The starting design is a helical minibinder of 93 residues that lays its second and third helices against a mostly helical patch of its target, a DUF86 domain-containing protein from Micrococcales.

Target: MRPESAAHLWDAAEAARTVHGFVADRTEAAFMADLMLRSAVERQLEILGEALNRLRNEDPETAARVPDLDRIVGMRNVIAHEYGDIDYAIVWAAVTRRVPTLLPVLQALLERAGSAPEVAEGSPVDRGPSS

Starting design: GEYSASGLSKKELKKLKKKARKLAPPMVYYWILDELDKGMSDKEINEEISVFQEVYDEYKDDDDRPKAKKNAKKNLDALKQIRAEMKALKAAQ

Predicted starting complex, target first:
Amino acid sequence: MRPESAAHLWDAAEAARTVHGFVADRTEAAFMADLMLRSAVERQLEILGEALNRLRNEDPETAARVPDLDRIVGMRNVIAHEYGDIDYAIVWAAVTRRVPTLLPVLQALLERAGSAPEVAEGSPVDRGPSS
Amino acid sequence: GEYSASGLSKKELKKLKKKARKLAPPMVYYWILDELDKGMSDKEINEEISVFQEVYDEYKDDDDRPKAKKNAKKNLDALKQIRAEMKALKAAQ
């Protein structure tokens, strides 16, 4: 796995973990009533969808291993184009049903990248970890 | 060029996208936009219908949320119509 793919996976996993935390103890009714929560979820879904879109474009072999990737990117398209008329029932379904299945897969892909000597953080080169 | 993984030509994909924009609420159109551009397979459209069926099933008996019920039905029906258009384009090949 390339270092840039690992960066996209890290961004996706962090966004997925964050949005999972936002909704884990909430009901759909509470989500629908809470503008701040919906706005925070929207932001994390945009980040998640952008990271997965970049992964899909730059490393399609790795992206093929991420379940529901196209649906999550599709939700990002909705958010980017609908602004104030988003169908939050679909957002809720994506966040509660699809995103939790992504997170363990993203984490497993990152663990494989971190266990490879050539891609481990703190590479022995003097430039830092981006190599 | 060549046919996409969906079995539709580039010209047929343009026709499908134009029809989808007319048939679907913006929610559905943007949800599937990347698949429309790349060539939506039968597996992909059936999977999208399954997702929206689940959402509709949650709201179909929810009298407290009539707007969500109406939207869920409209979204699901639009996807079924898009599937029918995909089949019609393939039959015309």

All structures here are predictions, and every change in binding is a computational model's judgment of them, not a measurement.

From the binder's second helix, Met27, Tyr30 and Trp31 gather around target Val78, while Asp34 forms a salt bridge with target Arg56. The third helix sets Phe52 and Val55 against target Ile90 and pairs its glutamates with target Arg71, Arg97 and Arg98. Hydrogen bonds join binder Tyr59 to target Glu28 and binder Asn75 to target Asp87. Each mutant is compared with its parent, the best design so far.

The first mutant, D34R, scores far below the starting design. The substitution puts a positive charge where an aspartate paired with target Arg56, so attraction may have turned into repulsion. The model cannot place this mutant reliably, which leaves its new contacts unknown.

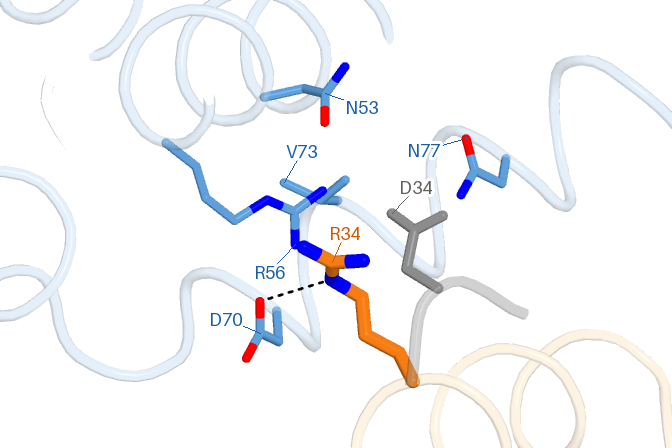
D34R near target Arg56 and Asp70, with the old side chain in gray, the new one in orange and target residues in blue. Here and below, any dashes link polar atoms that lie close in one sampled model; some don't hold up in repeat predictions, and the text doesn't count them.

With Y30N, the modelled interaction gets much weaker. The binder's tyrosine rests against target Asn77, Val78 and His81, a surface that a small, polar asparagine probably cannot cover. No dependable binding arrangement emerges, and the starting design remains the parent.

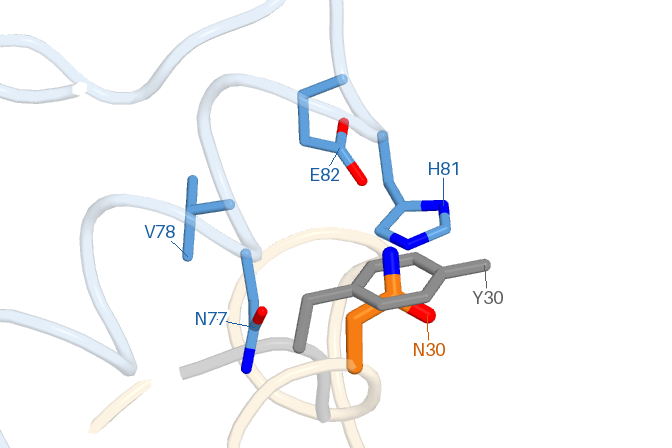
Y30N laid onto the earlier design's pose, beside target Asn77, Val78 and His81.

V51W and V55I, made together in the third helix, score above the parent and are carried forward. Binder Val51 only grazed target Arg71 and Arg98, whereas tryptophan lies against Ala93, Arg97 and Arg98. A broad aromatic ring suits arginine, which offers both a carbon stalk and a flat, charged tip to lean on. Binder Ile55 meets target Ala93 in place of valine's Ala89 and Ile90. The second helix adjusts too, with Met27 gaining target Met75 and Trp31 trading target Met75 and Val78 for Asp70. Neither substitution can take sole credit.

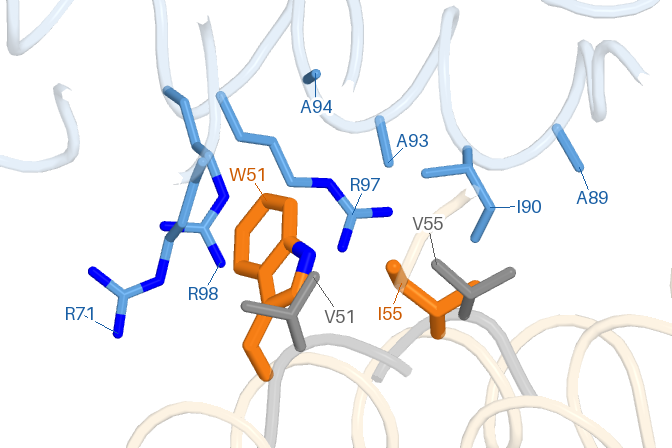
V51W and V55I with target Ile90, Ala93, Arg97 and Arg98.

N71Y, in the fourth helix, weakens the modelled interaction. Both the binder's asparagine and its replacement touch target Asp87, so the larger ring finds no new partner. The contacts do not explain the decline.

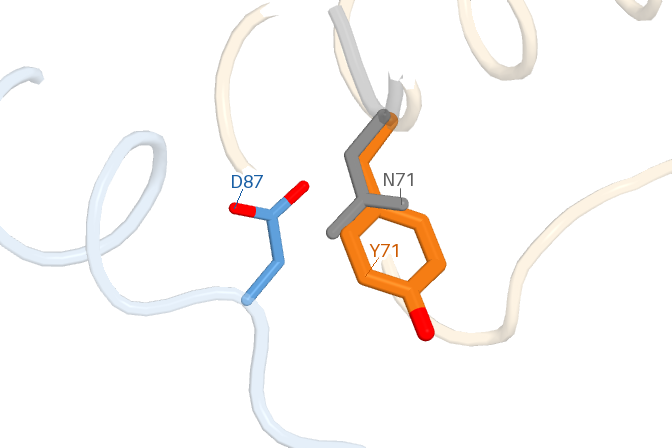
N71Y next to target Asp87.

Tried on the new parent, Y30N scores far lower. Here binder Tyr30 covers target Gly74, Asn77 and Val78 and hydrogen-bonds to Glu82. Asparagine can make hydrogen bonds too, but is probably too short to do both jobs, and the mutant's placement is uncertain.

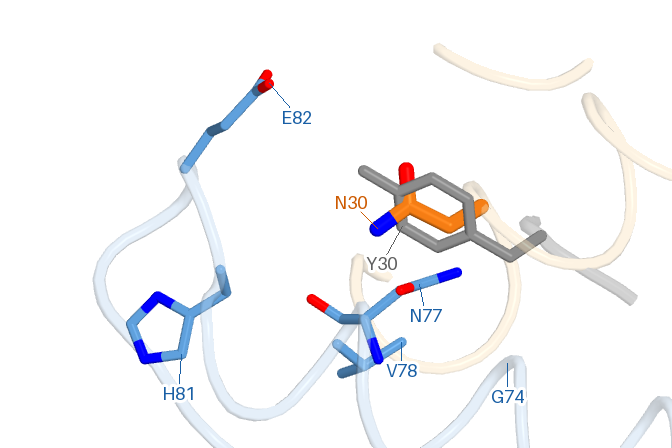
Y30N among target Gly74, Asn77, Val78 and Glu82.

Combining N71D with N75K makes the modelled interaction much weaker. In the parent, both binder asparagines meet target Asp87, Asn75 through a hydrogen bond. An aspartate could repel that acid, and lysine, despite its complementary charge, may be too long to fit. Without a reliable structure for the mutant, both ideas remain guesses.

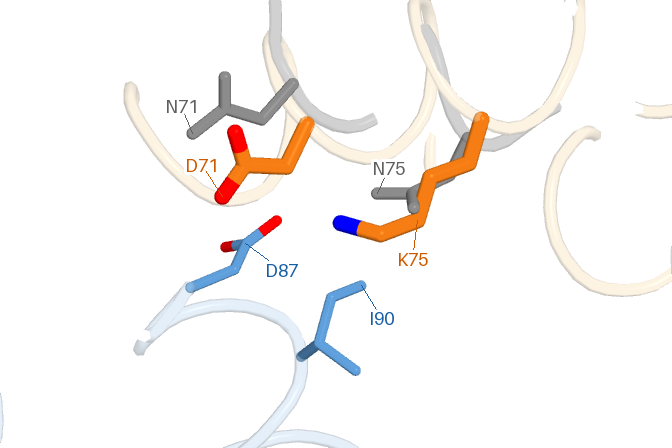
N71D and N75K laid onto the earlier design's pose, near target Asp87 and Ile90.

The mutant carrying E48F and N75S falls far below the parent. Binder Glu48 had salt bridges to target Arg71 and Arg98, which phenylalanine cannot form, and serine may not reach target Asp87 as Asn75 did. Either loss could explain why the model finds no convincing fit.

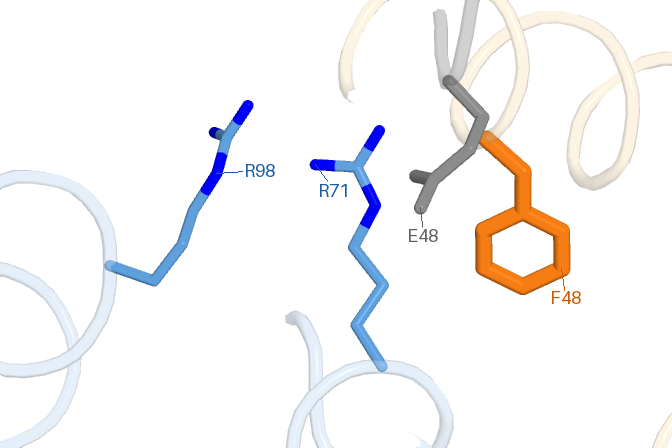
E48F with target Arg71 and Arg98.

E48L paired with W51V gives a much weaker modelled interaction. Leucine removes the charge that engaged target Arg71 and Arg98, while valine removes the ring that lay on Ala93, Arg97 and Arg98. The binder plausibly loses both kinds of grip on this basic patch, though its new position is unclear.

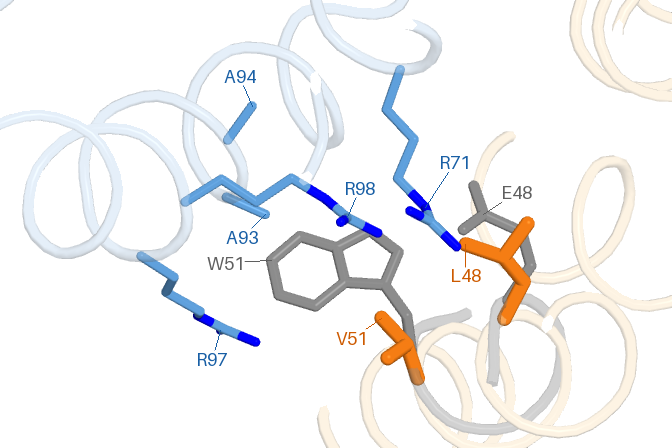
E48L and W51V laid onto the earlier design's pose, facing target Arg71, Ala93, Arg97 and Arg98.

E47L and Y59F together score far below the parent, with no trustworthy arrangement on the target. Binder Glu47 has no persistent target contact in this parent, but Tyr59 touches target Ala89 and hydrogen-bonds to Glu28. Phenylalanine lacks the hydroxyl for that bond, making Y59F the likelier cause, although it is not tested alone.

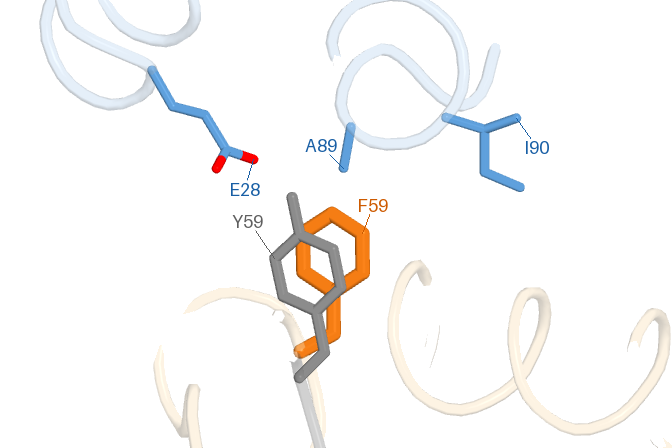
Y59F beside target Glu28, Ala89 and Ile90.

With W51Y, the modelled interaction gets stronger, and this mutant becomes the parent. Tyrosine keeps an aromatic ring against target Arg97 and Arg98 and adds hydrogen bonds to Arg98 and the backbone of Ala94. In this setting, those polar contacts seem to outweigh the lost packing on target Ala93.

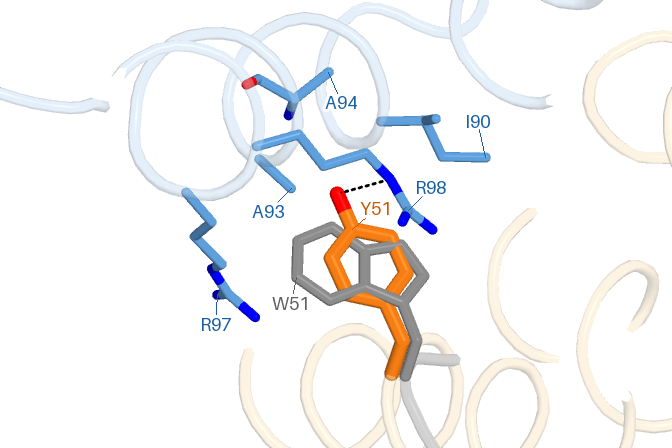
W51Y against target Ala93, Ala94, Arg97 and Arg98.

D34R combined with I55Q lands far below the parent. The binder gives up the Asp34 salt bridge to target Arg56, and a polar glutamine replaces the isoleucine on target Ala93. Both could be costly, but the predicted complex is too uncertain to show what happens.

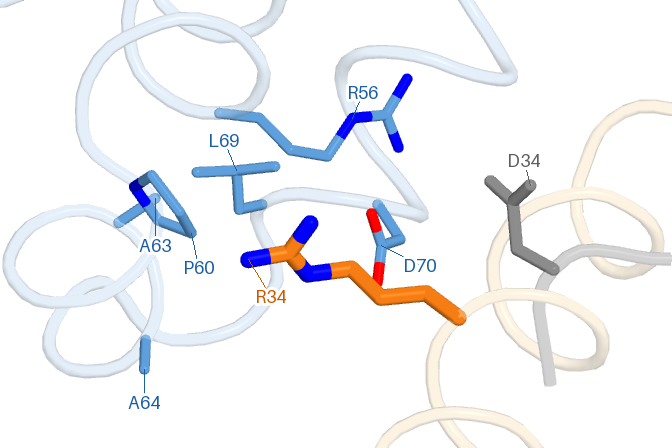
D34R with target Arg56, Leu69 and Asp70.

E44I leaves the modelled interaction essentially unchanged, and the parent is kept. Binder Glu44 forms a salt bridge with target Arg71, which isoleucine only brushes. That bridge appears dispensable, perhaps because binder Glu48 can also pair with the same arginine.

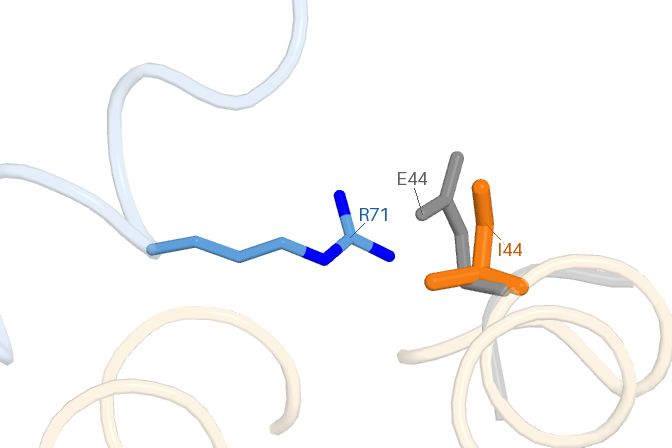
E44I next to target Arg71.

A mutant with Y30F and A78V scores far below the parent. Binder Tyr30 touched target Gly74, Asn77 and Val78 and hydrogen-bonded to Glu82, but phenylalanine retains only Val78. Binder Trp31 also loses target Asp70, and binder Glu44 its salt bridge. Position 78 of the binder makes no lasting target contact with either side chain, so suspicion falls on the missing hydroxyl, though valine could also disturb the binder's fourth helix.

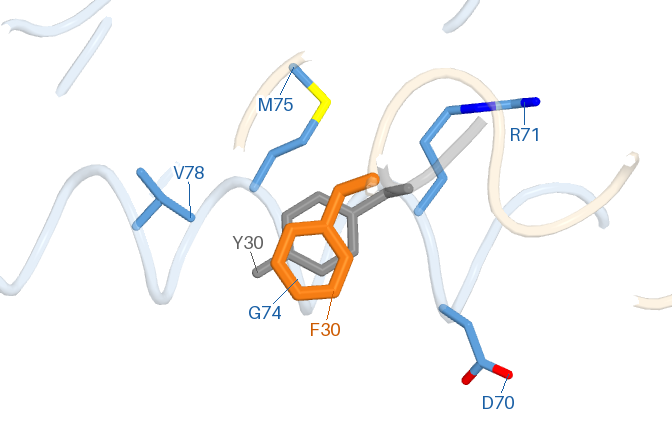
Y30F, with the old binder laid onto the new pose, near target Gly74, Met75 and Val78.

D34R combined with E35D strengthens the modelled interaction, and both substitutions are carried forward. Binder Arg34 lies against target Arg56 and Asp70, losing the salt bridge and bringing a like charge near Arg56, but removing an acid from beside Asp70. Binder Asp35 stays close to that same aspartate, yet forms a salt bridge to target Arg71 that Glu35 lacked. Elsewhere, binder Met27 gains target Ile86 and Val91, Trp31 regains target Met75, and Tyr30 loses its hydrogen bond to target Glu82.

Since D34R fared badly alone and with I55Q, its effect seems to depend on its neighbors. Asp35 may let the helix settle in a way that accommodates the arginine, but E35D is never tested by itself.

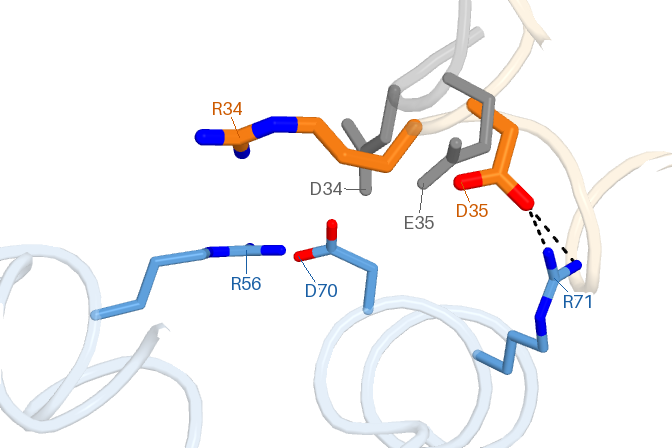
D34R and E35D facing target Arg56, Asp70 and Arg71.

Y51V scores below this new parent. The binder's tyrosine lay against target Ala93, Arg97 and Arg98 and hydrogen-bonded to the backbone of Ala93 and Ala94, whereas valine reaches only Arg98. This single substitution supports the idea that the site favors a large ring.

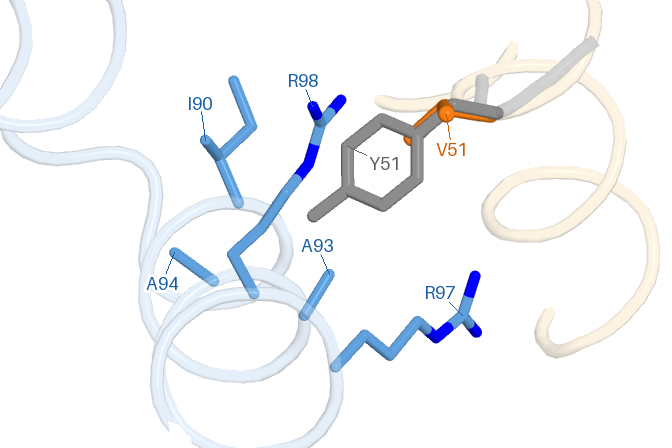
Y51V with target Ala93, Ala94, Arg97 and Arg98.

Y51W makes the modelled interaction stronger and is kept. Tryptophan gives up the backbone hydrogen bonds and the contact with target Arg97, settling on Ala93, Ala94 and Arg98. Binder Pro26 and Tyr30 pick up target Gly84 and Tyr83, respectively, but they did so with valine too, so that shift is unlikely to explain the gain. Tyrosine outscored tryptophan before binder positions 34 and 35 changed, which suggests that the preferred ring depends on how the rest of the binder sits.

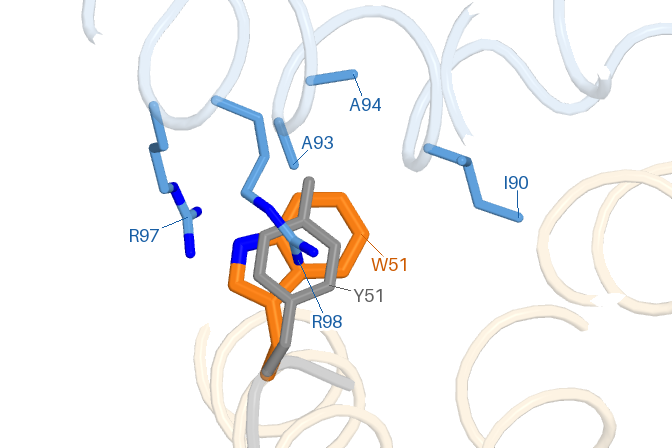
Y51W beside target Ala93, Ala94, Arg97 and Arg98.

Y30M scores far below the parent. Binder Tyr30 spans target Gly74, Val78 and Tyr83, while methionine holds only Val78. The parent's tyrosine has no hydrogen bond to the target here, so the loss points to the value of the flat ring itself, which a flexible hydrophobic chain seems unable to replace.

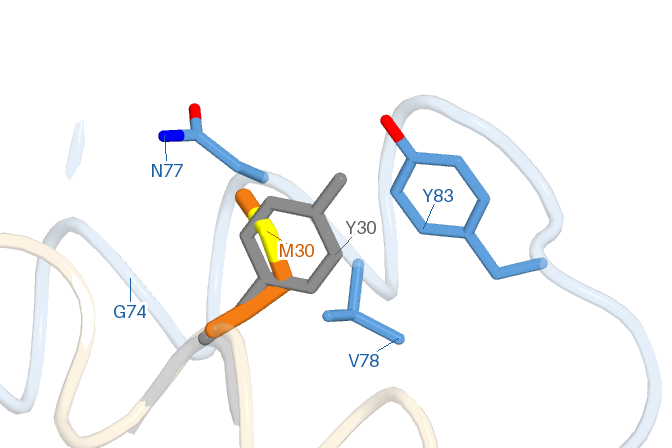
Y30M among target Gly74, Val78 and Tyr83.

The best design overall carries D34R, E35D, V51W and V55I. It scores far above the starting design, and its interface is predicted with confidence.

Final design: GEYSASGLSKKELKKLKKKARKLAPPMVYYWILRDLDKGMSDKEINEEISWFQEIYDEYKDDDDRPKAKKNAKKNLDALKQIRAEMKALKAAQ

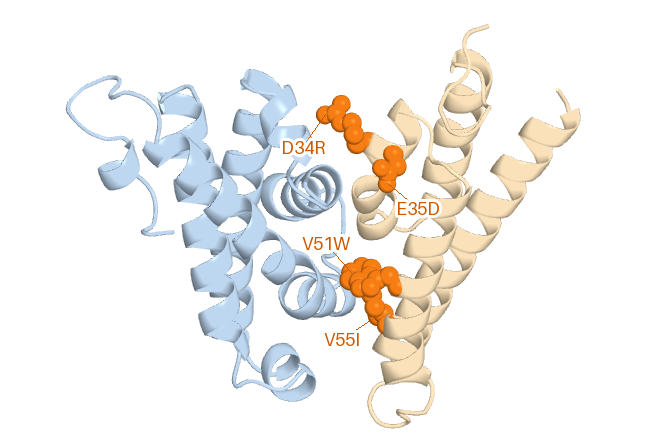
The whole final complex, with the target in pale blue, the binder in pale orange and the side chains that differ from the start as orange spheres.

Against this target, the predictions favor a hydrophobic center bordered by well-placed polar groups. In the final design, binder Met27 nestles among target Met75, Val78, Ile86, Ile90 and Val91, with binder Trp31 and Phe52 extending the packing, though none of these three was varied. Binder position 30 does best as tyrosine over target Gly74 and Val78. Position 51 favors a large aromatic ring against target Ala93 and Arg98, tryptophan in the final setting, with binder Ile55 alongside.

Around that center, the favored binder offers acids to the target's arginines: Asp35 and Glu48 to Arg71, Glu48 also to Arg98, and Glu54 and Glu58 to Arg97. It keeps Tyr59 and Asn75 as hydrogen-bond donors to target Glu28 and Asp87. Mutants that replaced binder Glu48, Tyr59 or Asn75 all scored far lower, although each carried a second substitution. The predictions also argue against replacing the binder's Tyr30, shrinking position 51 to valine, putting tyrosine at position 71, or placing arginine at position 34 without the accompanying Asp35.